User: The target is a bacterial four helix bundle protein, and the binder is a nanobody.

Target sequence: MTDAEDLRGRTKAFALRVIVMYSALSRRDPAQVLGRQVLRSATSVGANYREAQRGRSKAEFIAKIGDCLKELDETAYWLALLEEAAIVPAAKLVALRDECNQLLAIFTAISKKAKG

Starting nanobody: QVQLQESGGGLVQAGGSLRLSCAASGTKYRIYIMGWYRQAPGKERELVASITYNGRTFYADSVKGRFTISRDNAKNTVYLQMNSLKPEDTAVYYCAVIEADLESFTPIHLYWGQGTQVTVSS

Folding the sequences together gives this model.
């Protein structure tokens, strides 16, 4: 199993967990609004990563990895808001927030390596 | 192992109604998505309707306005109310459910029912 294929699966798994969370959120605001925001950003991480792997240049790869980082940072923010606004209990978000932070670290390392 | 008990199929005249039910038992985790697919002879299986744990629904364009999906989370049961039935609704209808651990938001397994025949005569 390659590191690239492992990360494609890992970002997909992350997105699926956010989808499960979204499916269980209250349908009332502010949960609804925040849920849609985190759903969009979390699912974009894997999509951007797959685009980065299909890029035809180093510059395209770096740009798309940067997009992954932006979406992960945004996702971390939405997860923090869901917790701090008492919309989702902290205990339920521990693993998801930890995975988001781990993915941030991984993509940061990929970005640094690609930039040389 | 999750077991799905489907009921409510049968023969009905065009314009009529049927209500499908599917009860999930033997679950270890919560059912986060429940729904129905259908397969007519010579056609591919298609999603008809689905409903999430929090009540969000999806309907195929061909059934929108005529079918209504609902669920009872306490009974792990999903219902499909099928009104204004047409001969083209004739198919085997399959219940499908996705189990997830809602304490960590982890998808676990997808389960399929054995199917129930719906036949709409002219």

Where does the nanobody sit?

Model: It covers a helical face around target R17, V20 and S23, the following loop with R27, and a neighbouring patch around K92. Its CDR1 and CDR2 loops meet the S23 end, while CDR3 spans target V20 to K92. Numbering is sequential along each chain, with no antibody scheme. All structures here are predictions, and every outcome is computed from them rather than measured.

User: What does N54H in CDR2 with E103I in CDR3 do?

Model: The pair scores far below the starting design, which remains the incumbent, or best so far. Binder N54 hydrogen-bonds to the backbone of target S23 and L25, and E103 forms a salt bridge with target K92. Histidine may fit that backbone poorly and isoleucine has no charge, but the variant cannot be placed reliably, so neither explanation can be checked.

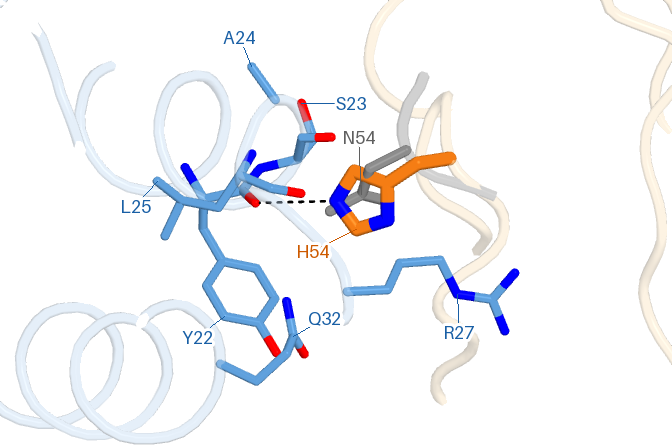
N54H beside target S23, L25 and R27, with the old side chain gray, the new one orange and target residues blue. In every panel, a dashed line is a polar contact in that particular model; only those that persist from model to model count as bonds in the text.

User: And Y32N in CDR1 with I98L in CDR3?

Model: This step scores above the start, and both mutations carry forward. Where tyrosine rests on target V20 and S23, the smaller asparagine hydrogen-bonds to S23. L98 grazes target V20, whereas isoleucine has no lasting contact. A polar partner may suit the serine hydroxyl, though neither mutation can take the credit alone.

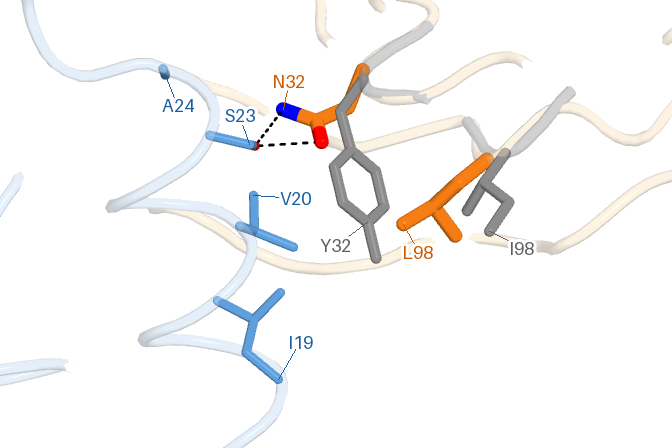
Y32N and I98L with target I19, V20, S23 and A24.

User: How about L102D in CDR3?

Model: It scores above the incumbent and is kept. Both side chains only skim target V20, A24 and K92. Elsewhere, binder R56 gains a hydrogen bond to target Q32 and P107 reaches target L16, while N32 loses its bond to target S23. Aspartate plausibly suits a lightly buried spot near a lysine better than leucine does.

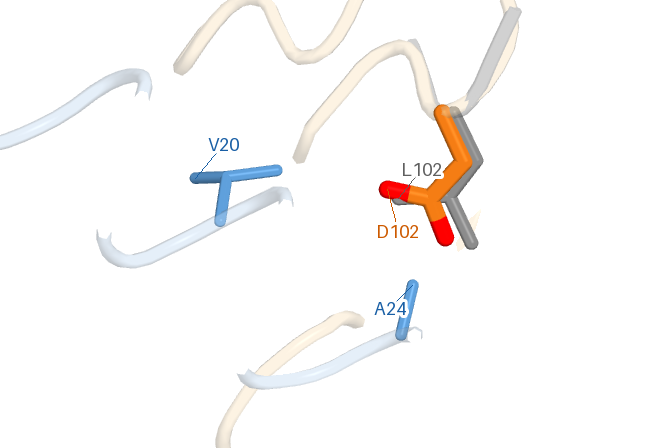
L102D near target V20 and A24.

User: What about G55Q in CDR2 with L98S?

Model: The result is about level with the incumbent, so neither is adopted. Position 55 brushes target R27 either way, and S98 gives up a faint contact with target V20. Binder N54 adds a backbone hydrogen bond with target S23 and D102 a salt bridge with target K92, without net benefit.

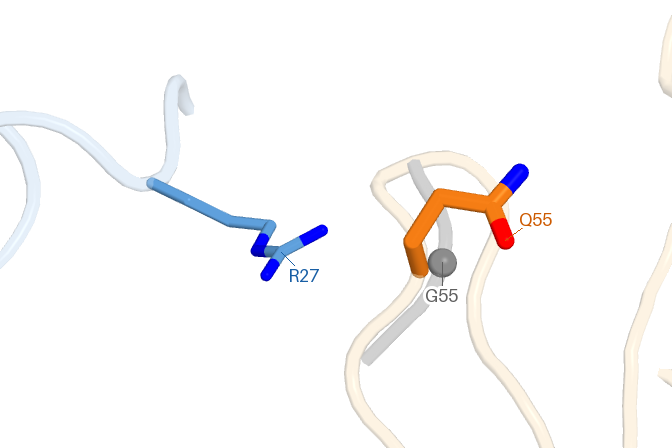
G55Q next to target R27.

User: Suppose N54Q is combined with E103D and T106H in CDR3?

Model: That scores far below the incumbent, with no dependable pose. Binder E103 and T106 are peripheral, but N54 hydrogen-bonds to the backbone of target A24 and L25. Glutamine's extra carbon could push the amide out of register, although this step does not isolate it.

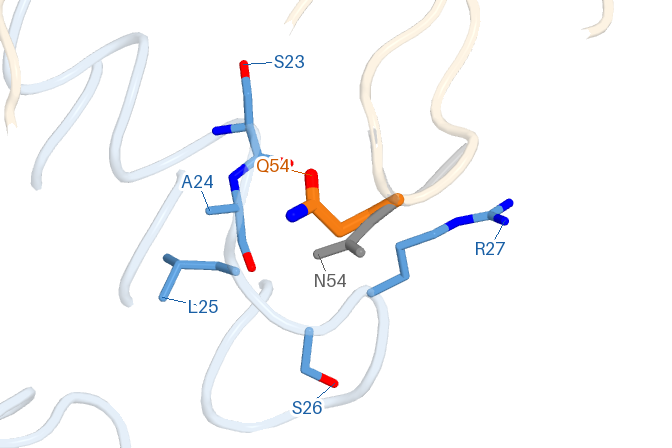
N54Q laid onto the earlier design's pose, near target A24, L25 and R27.

User: What happens with Y53T in CDR2, plus E103W and P107Q in CDR3?

Model: The design falls far below the incumbent, and its placement is uncertain. Beforehand, Y53 lightly touches target S23, E103 skims target A91 and K92, and P107 lies against target L16, R17 and V20. Replacing proline may cost both nonpolar contact and loop stiffness.

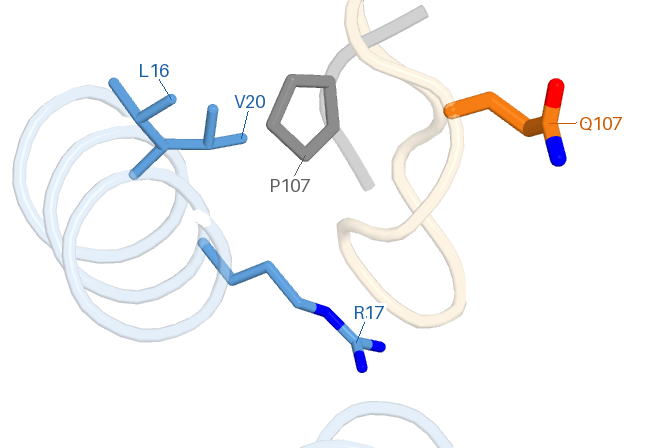
P107Q overlaid on the earlier design's pose, with target L16, R17 and V20.

User: And T52N in CDR2 with D102S and P107L?

Model: These also score far below the incumbent and yield no trustworthy pose. They replace the threonine resting on target S23, the helpful aspartate and the proline against the target helix. Leucine keeps position 107 nonpolar, so the ring's shape may matter, but the other mutations could equally be responsible.

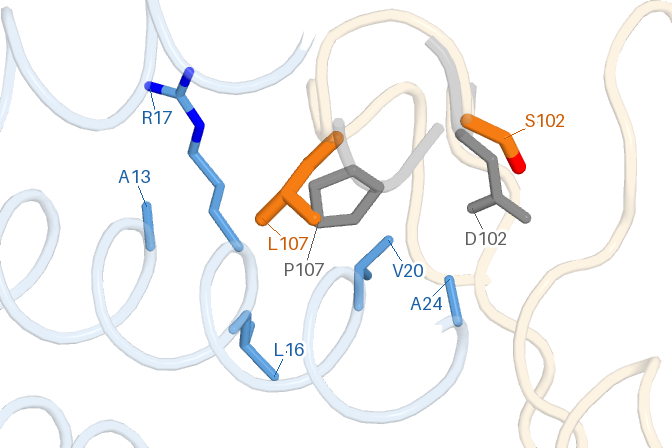
P107L and D102S with target L16, R17, V20 and A24.

User: What of the reversion N32Y, with R56Q in CDR2 and H109Y in CDR3?

Model: Together they score far below the incumbent. Y32 leans on target V20 and A24 but lacks asparagine's hydrogen bond to the V20 backbone. Q56 bonds to target Y22 and Q32, without arginine's links to the backbone of Y22, L25 and S26. Position 109 stays off the target. Binder F105 also loses contacts with target R17 and L93, suggesting a wider disturbance.

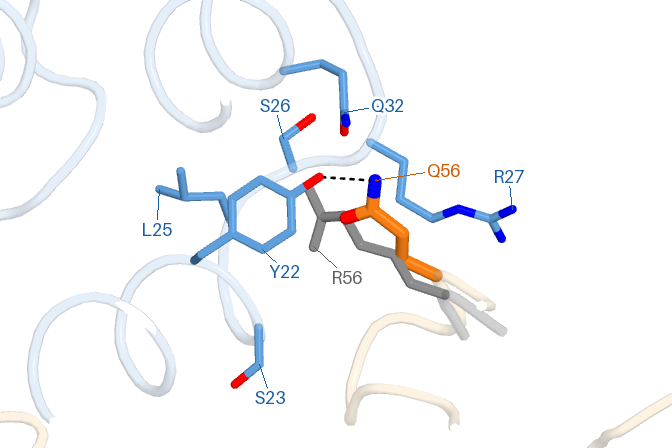
R56Q among target Y22, L25, S26, R27 and Q32.

User: What does E103D do alone?

Model: It scores about the same as the incumbent and is not kept. Either acid merely brushes target A91 and K92, so side-chain length seems to matter little for an acid at this edge.

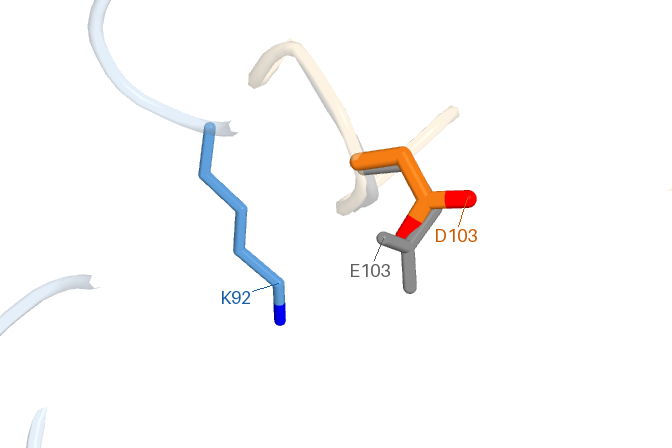
E103D beside target K92.

User: How does R56F fare with P107Q?

Model: It lands far below the incumbent. F56 lies against target Y22, R27 and Q32, but its ring cannot make arginine's hydrogen bonds. Q107 has no stable contact where proline covers target L16, R17 and V20, and binder S104 loses its backbone bond to target R17. Both loops change, so the blame cannot be divided.

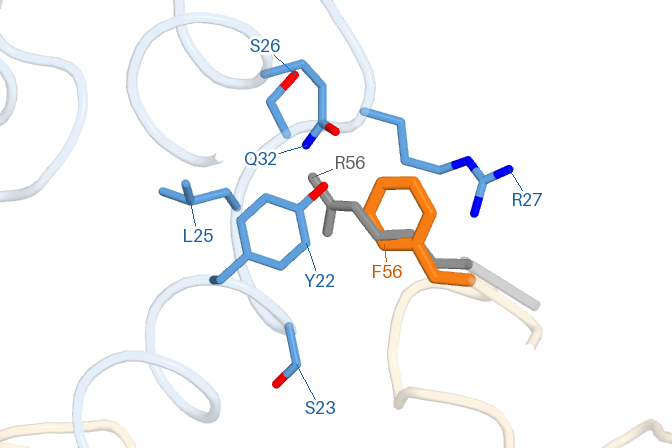
R56F with target Y22, R27 and Q32.

User: And I33F in CDR1 with R56K?

Model: This pair scores below the incumbent. F33 loses isoleucine's contact with target S23. K56 keeps the positive charge and rests on target Y22, R27 and Q32, but makes no hydrogen bonds there. Either loss could contribute, and preserving the charge is not enough in this combination.

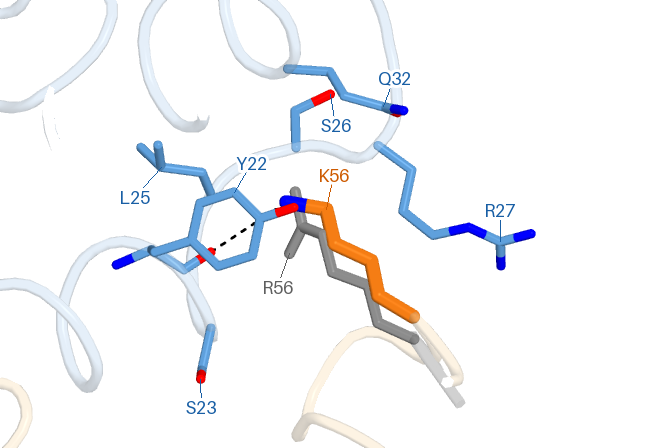
R56K near target Y22, R27 and Q32.

User: What about T52S with S104Y in CDR3?

Model: The variant scores far below the incumbent, and the contacts do not show why. Position 52 still touches target S23, and the backbone at 104 still bonds to target R17. A missing methyl group or an awkwardly large ring are only possibilities.

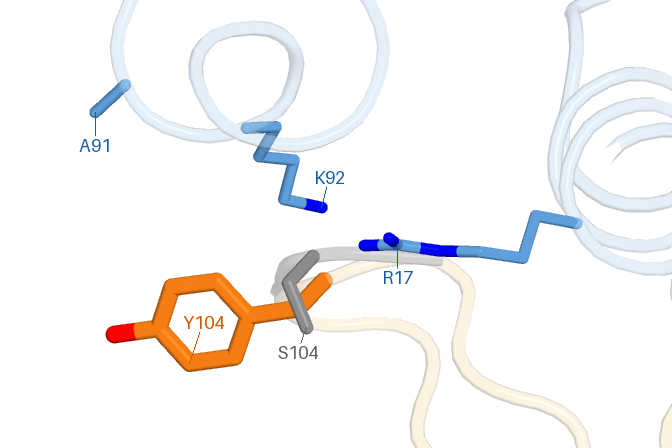
S104Y with target R17, A91 and K92.

User: What comes of G55D, E103Y and T106E?

Model: They score below the incumbent. D55 grazes target R27 as glycine does, while two faint contacts grow: Y103 settles on target K92, and E106 forms a salt bridge with target R17. However, binder S104 and F105 lose their backbone bonds to that arginine, and F105 leaves target L93. The new salt bridge may draw the arginine away from the loop's backbone.

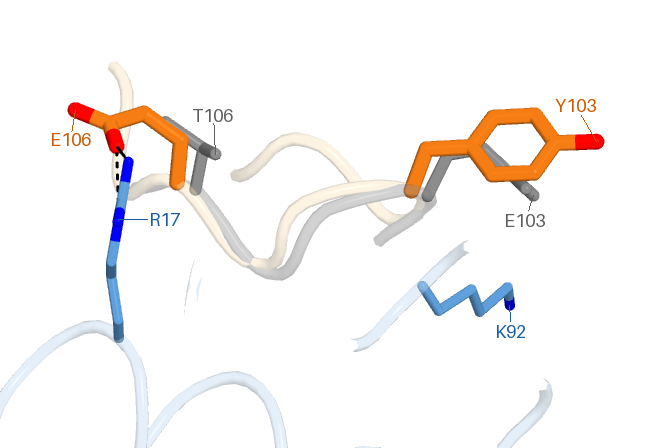
E103Y and T106E with target R17 and K92.

User: How about T52A with F105V in CDR3?

Model: That step scores far below the incumbent, with no convincing pose. F105 spans target V20, M21, V88, K92 and L93, a largely hydrophobic patch that valine is probably too short to fill. Alanine also trims the side chain facing target S23, so both may contribute.

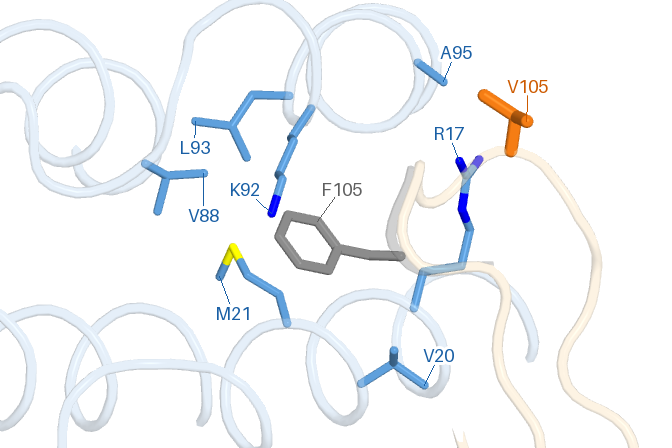
F105V laid onto the earlier design's pose, among target V20, M21, V88, K92 and L93.

User: And T52W with A100M in CDR3?

Model: Again the score is far below the incumbent's, and the complex has no reliable arrangement. T52 sits against target S23 and A100 against target V20. Enlarging such small, closely placed residues could hold the nanobody off the helix.

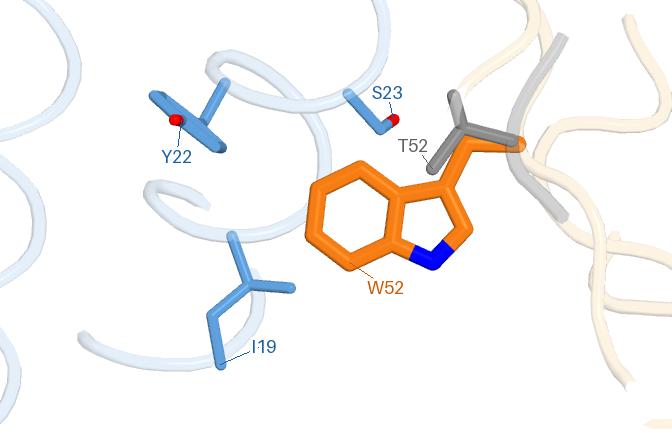
T52W beside target I19, Y22 and S23.

User: What do L98Y and S104P do?

Model: They put the design far below the incumbent, without a credible pose. Before the change, L98 just reaches target V20 and the S104 backbone bonds to target R17. Proline may bend the loop away from that arrangement, or tyrosine may crowd its base.

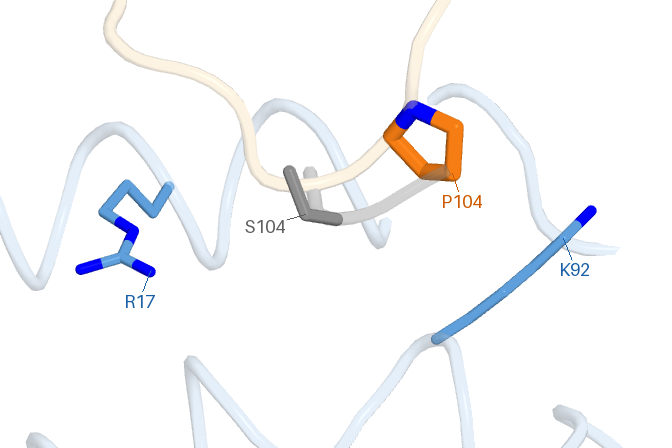
S104P near target R17 and K92.

User: And S104T by itself?

Model: It scores roughly level with the incumbent, which keeps its serine. The hydrogen bond to target R17 survives. Because that bond uses the binder's backbone, a similar small side chain can presumably support it.

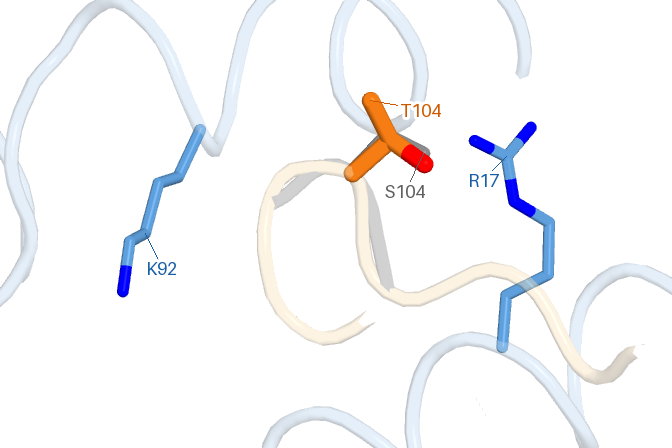
S104T near target R17 and K92.

User: What about T52V and R56D, with I108V in CDR3?

Model: This combination scores above the incumbent and replaces it. V52 keeps threonine's branched shape and its contact with target S23, while position 108 stays off the target. D56 touches and hydrogen-bonds to target Y22, giving up arginine's wider network. Binder Y53 now rests on target S23, N32 bonds to that serine, and N54 trades the backbone of target A24 for that of Y22. CDR2 may seat better, and an acid may suit the vicinity of target R27, but no single mutation is isolated.

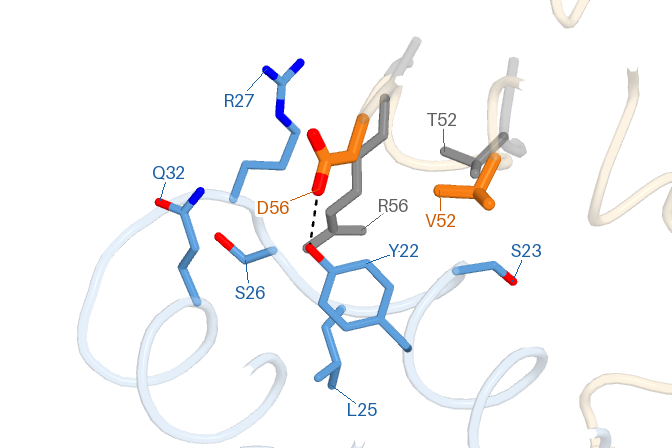
R56D and T52V with target Y22, S23 and R27.

User: What follows from Y53V, E103D and S104T?

Model: They score far below the new incumbent. V53 retains the contact with target S23 and adds A24, while positions 103 and 104 keep theirs, so the contacts do not explain the drop. E103D and S104T are each neutral on the previous incumbent, which casts suspicion on Y53V, though a combined effect is possible.

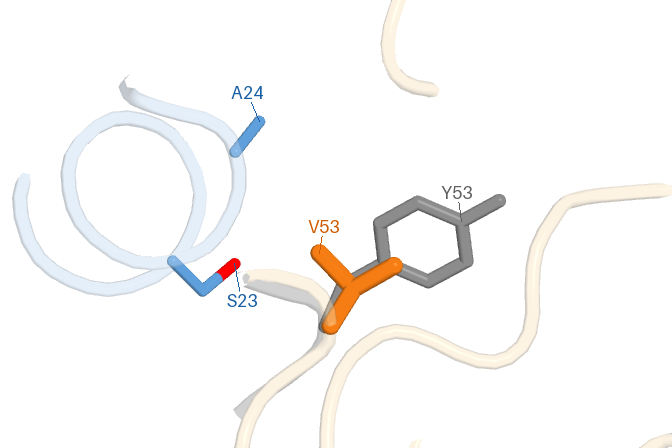
Y53V beside target S23 and A24.

User: Which design is best overall?

Model: The one carrying Y32N, T52V, R56D, I98L, L102D and I108V. It scores far above the start, and its interface is predicted with moderate confidence.

Final nanobody: QVQLQESGGGLVQAGGSLRLSCAASGTKYRINIMGWYRQAPGKERELVASIVYNGDTFYADSVKGRFTISRDNAKNTVYLQMNSLKPEDTAVYYCAVLEADDESFTPVHLYWGQGTQVTVSS

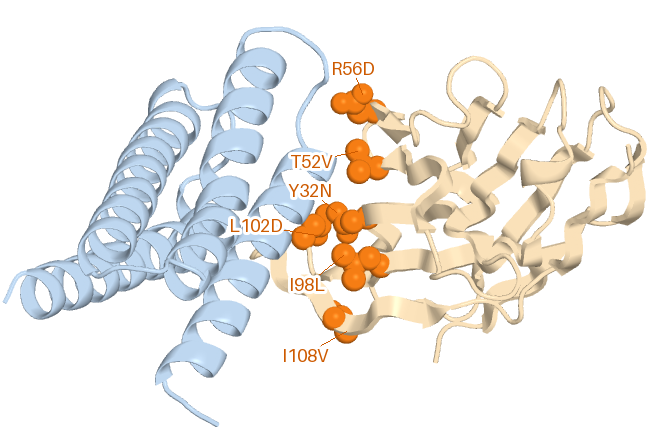
The whole final complex, with the target pale blue, the binder pale orange and side chains that differ from the start as orange spheres.

User: What does this target want from a binder?

Model: In CDR3, the predictions favor a large hydrophobic ring at 105 over target V20, M21, V88 and L93, flanked by compact A100 and P107. A small serine or threonine suits 104, whose backbone meets target R17. At the rim, aspartate is preferred to leucine at 102, the only gain traced to a single mutation.

Around target S23, they favor asparagine at binder positions 32 and 54 for hydrogen bonding, a small branched residue at 52, and probably tyrosine at 53. Position 56 can engage target Y22 with arginine or, alongside V52 and V108, with aspartate.

They disfavor designs that shrink F105, replace P107, N54 or Y53, enlarge 52 or 100, or put tyrosine or proline at 104. Those warnings come from combined mutations, so each is an inference. An added salt bridge does not guarantee better predicted binding, particularly when existing backbone bonds and hydrophobic contacts are lost with it.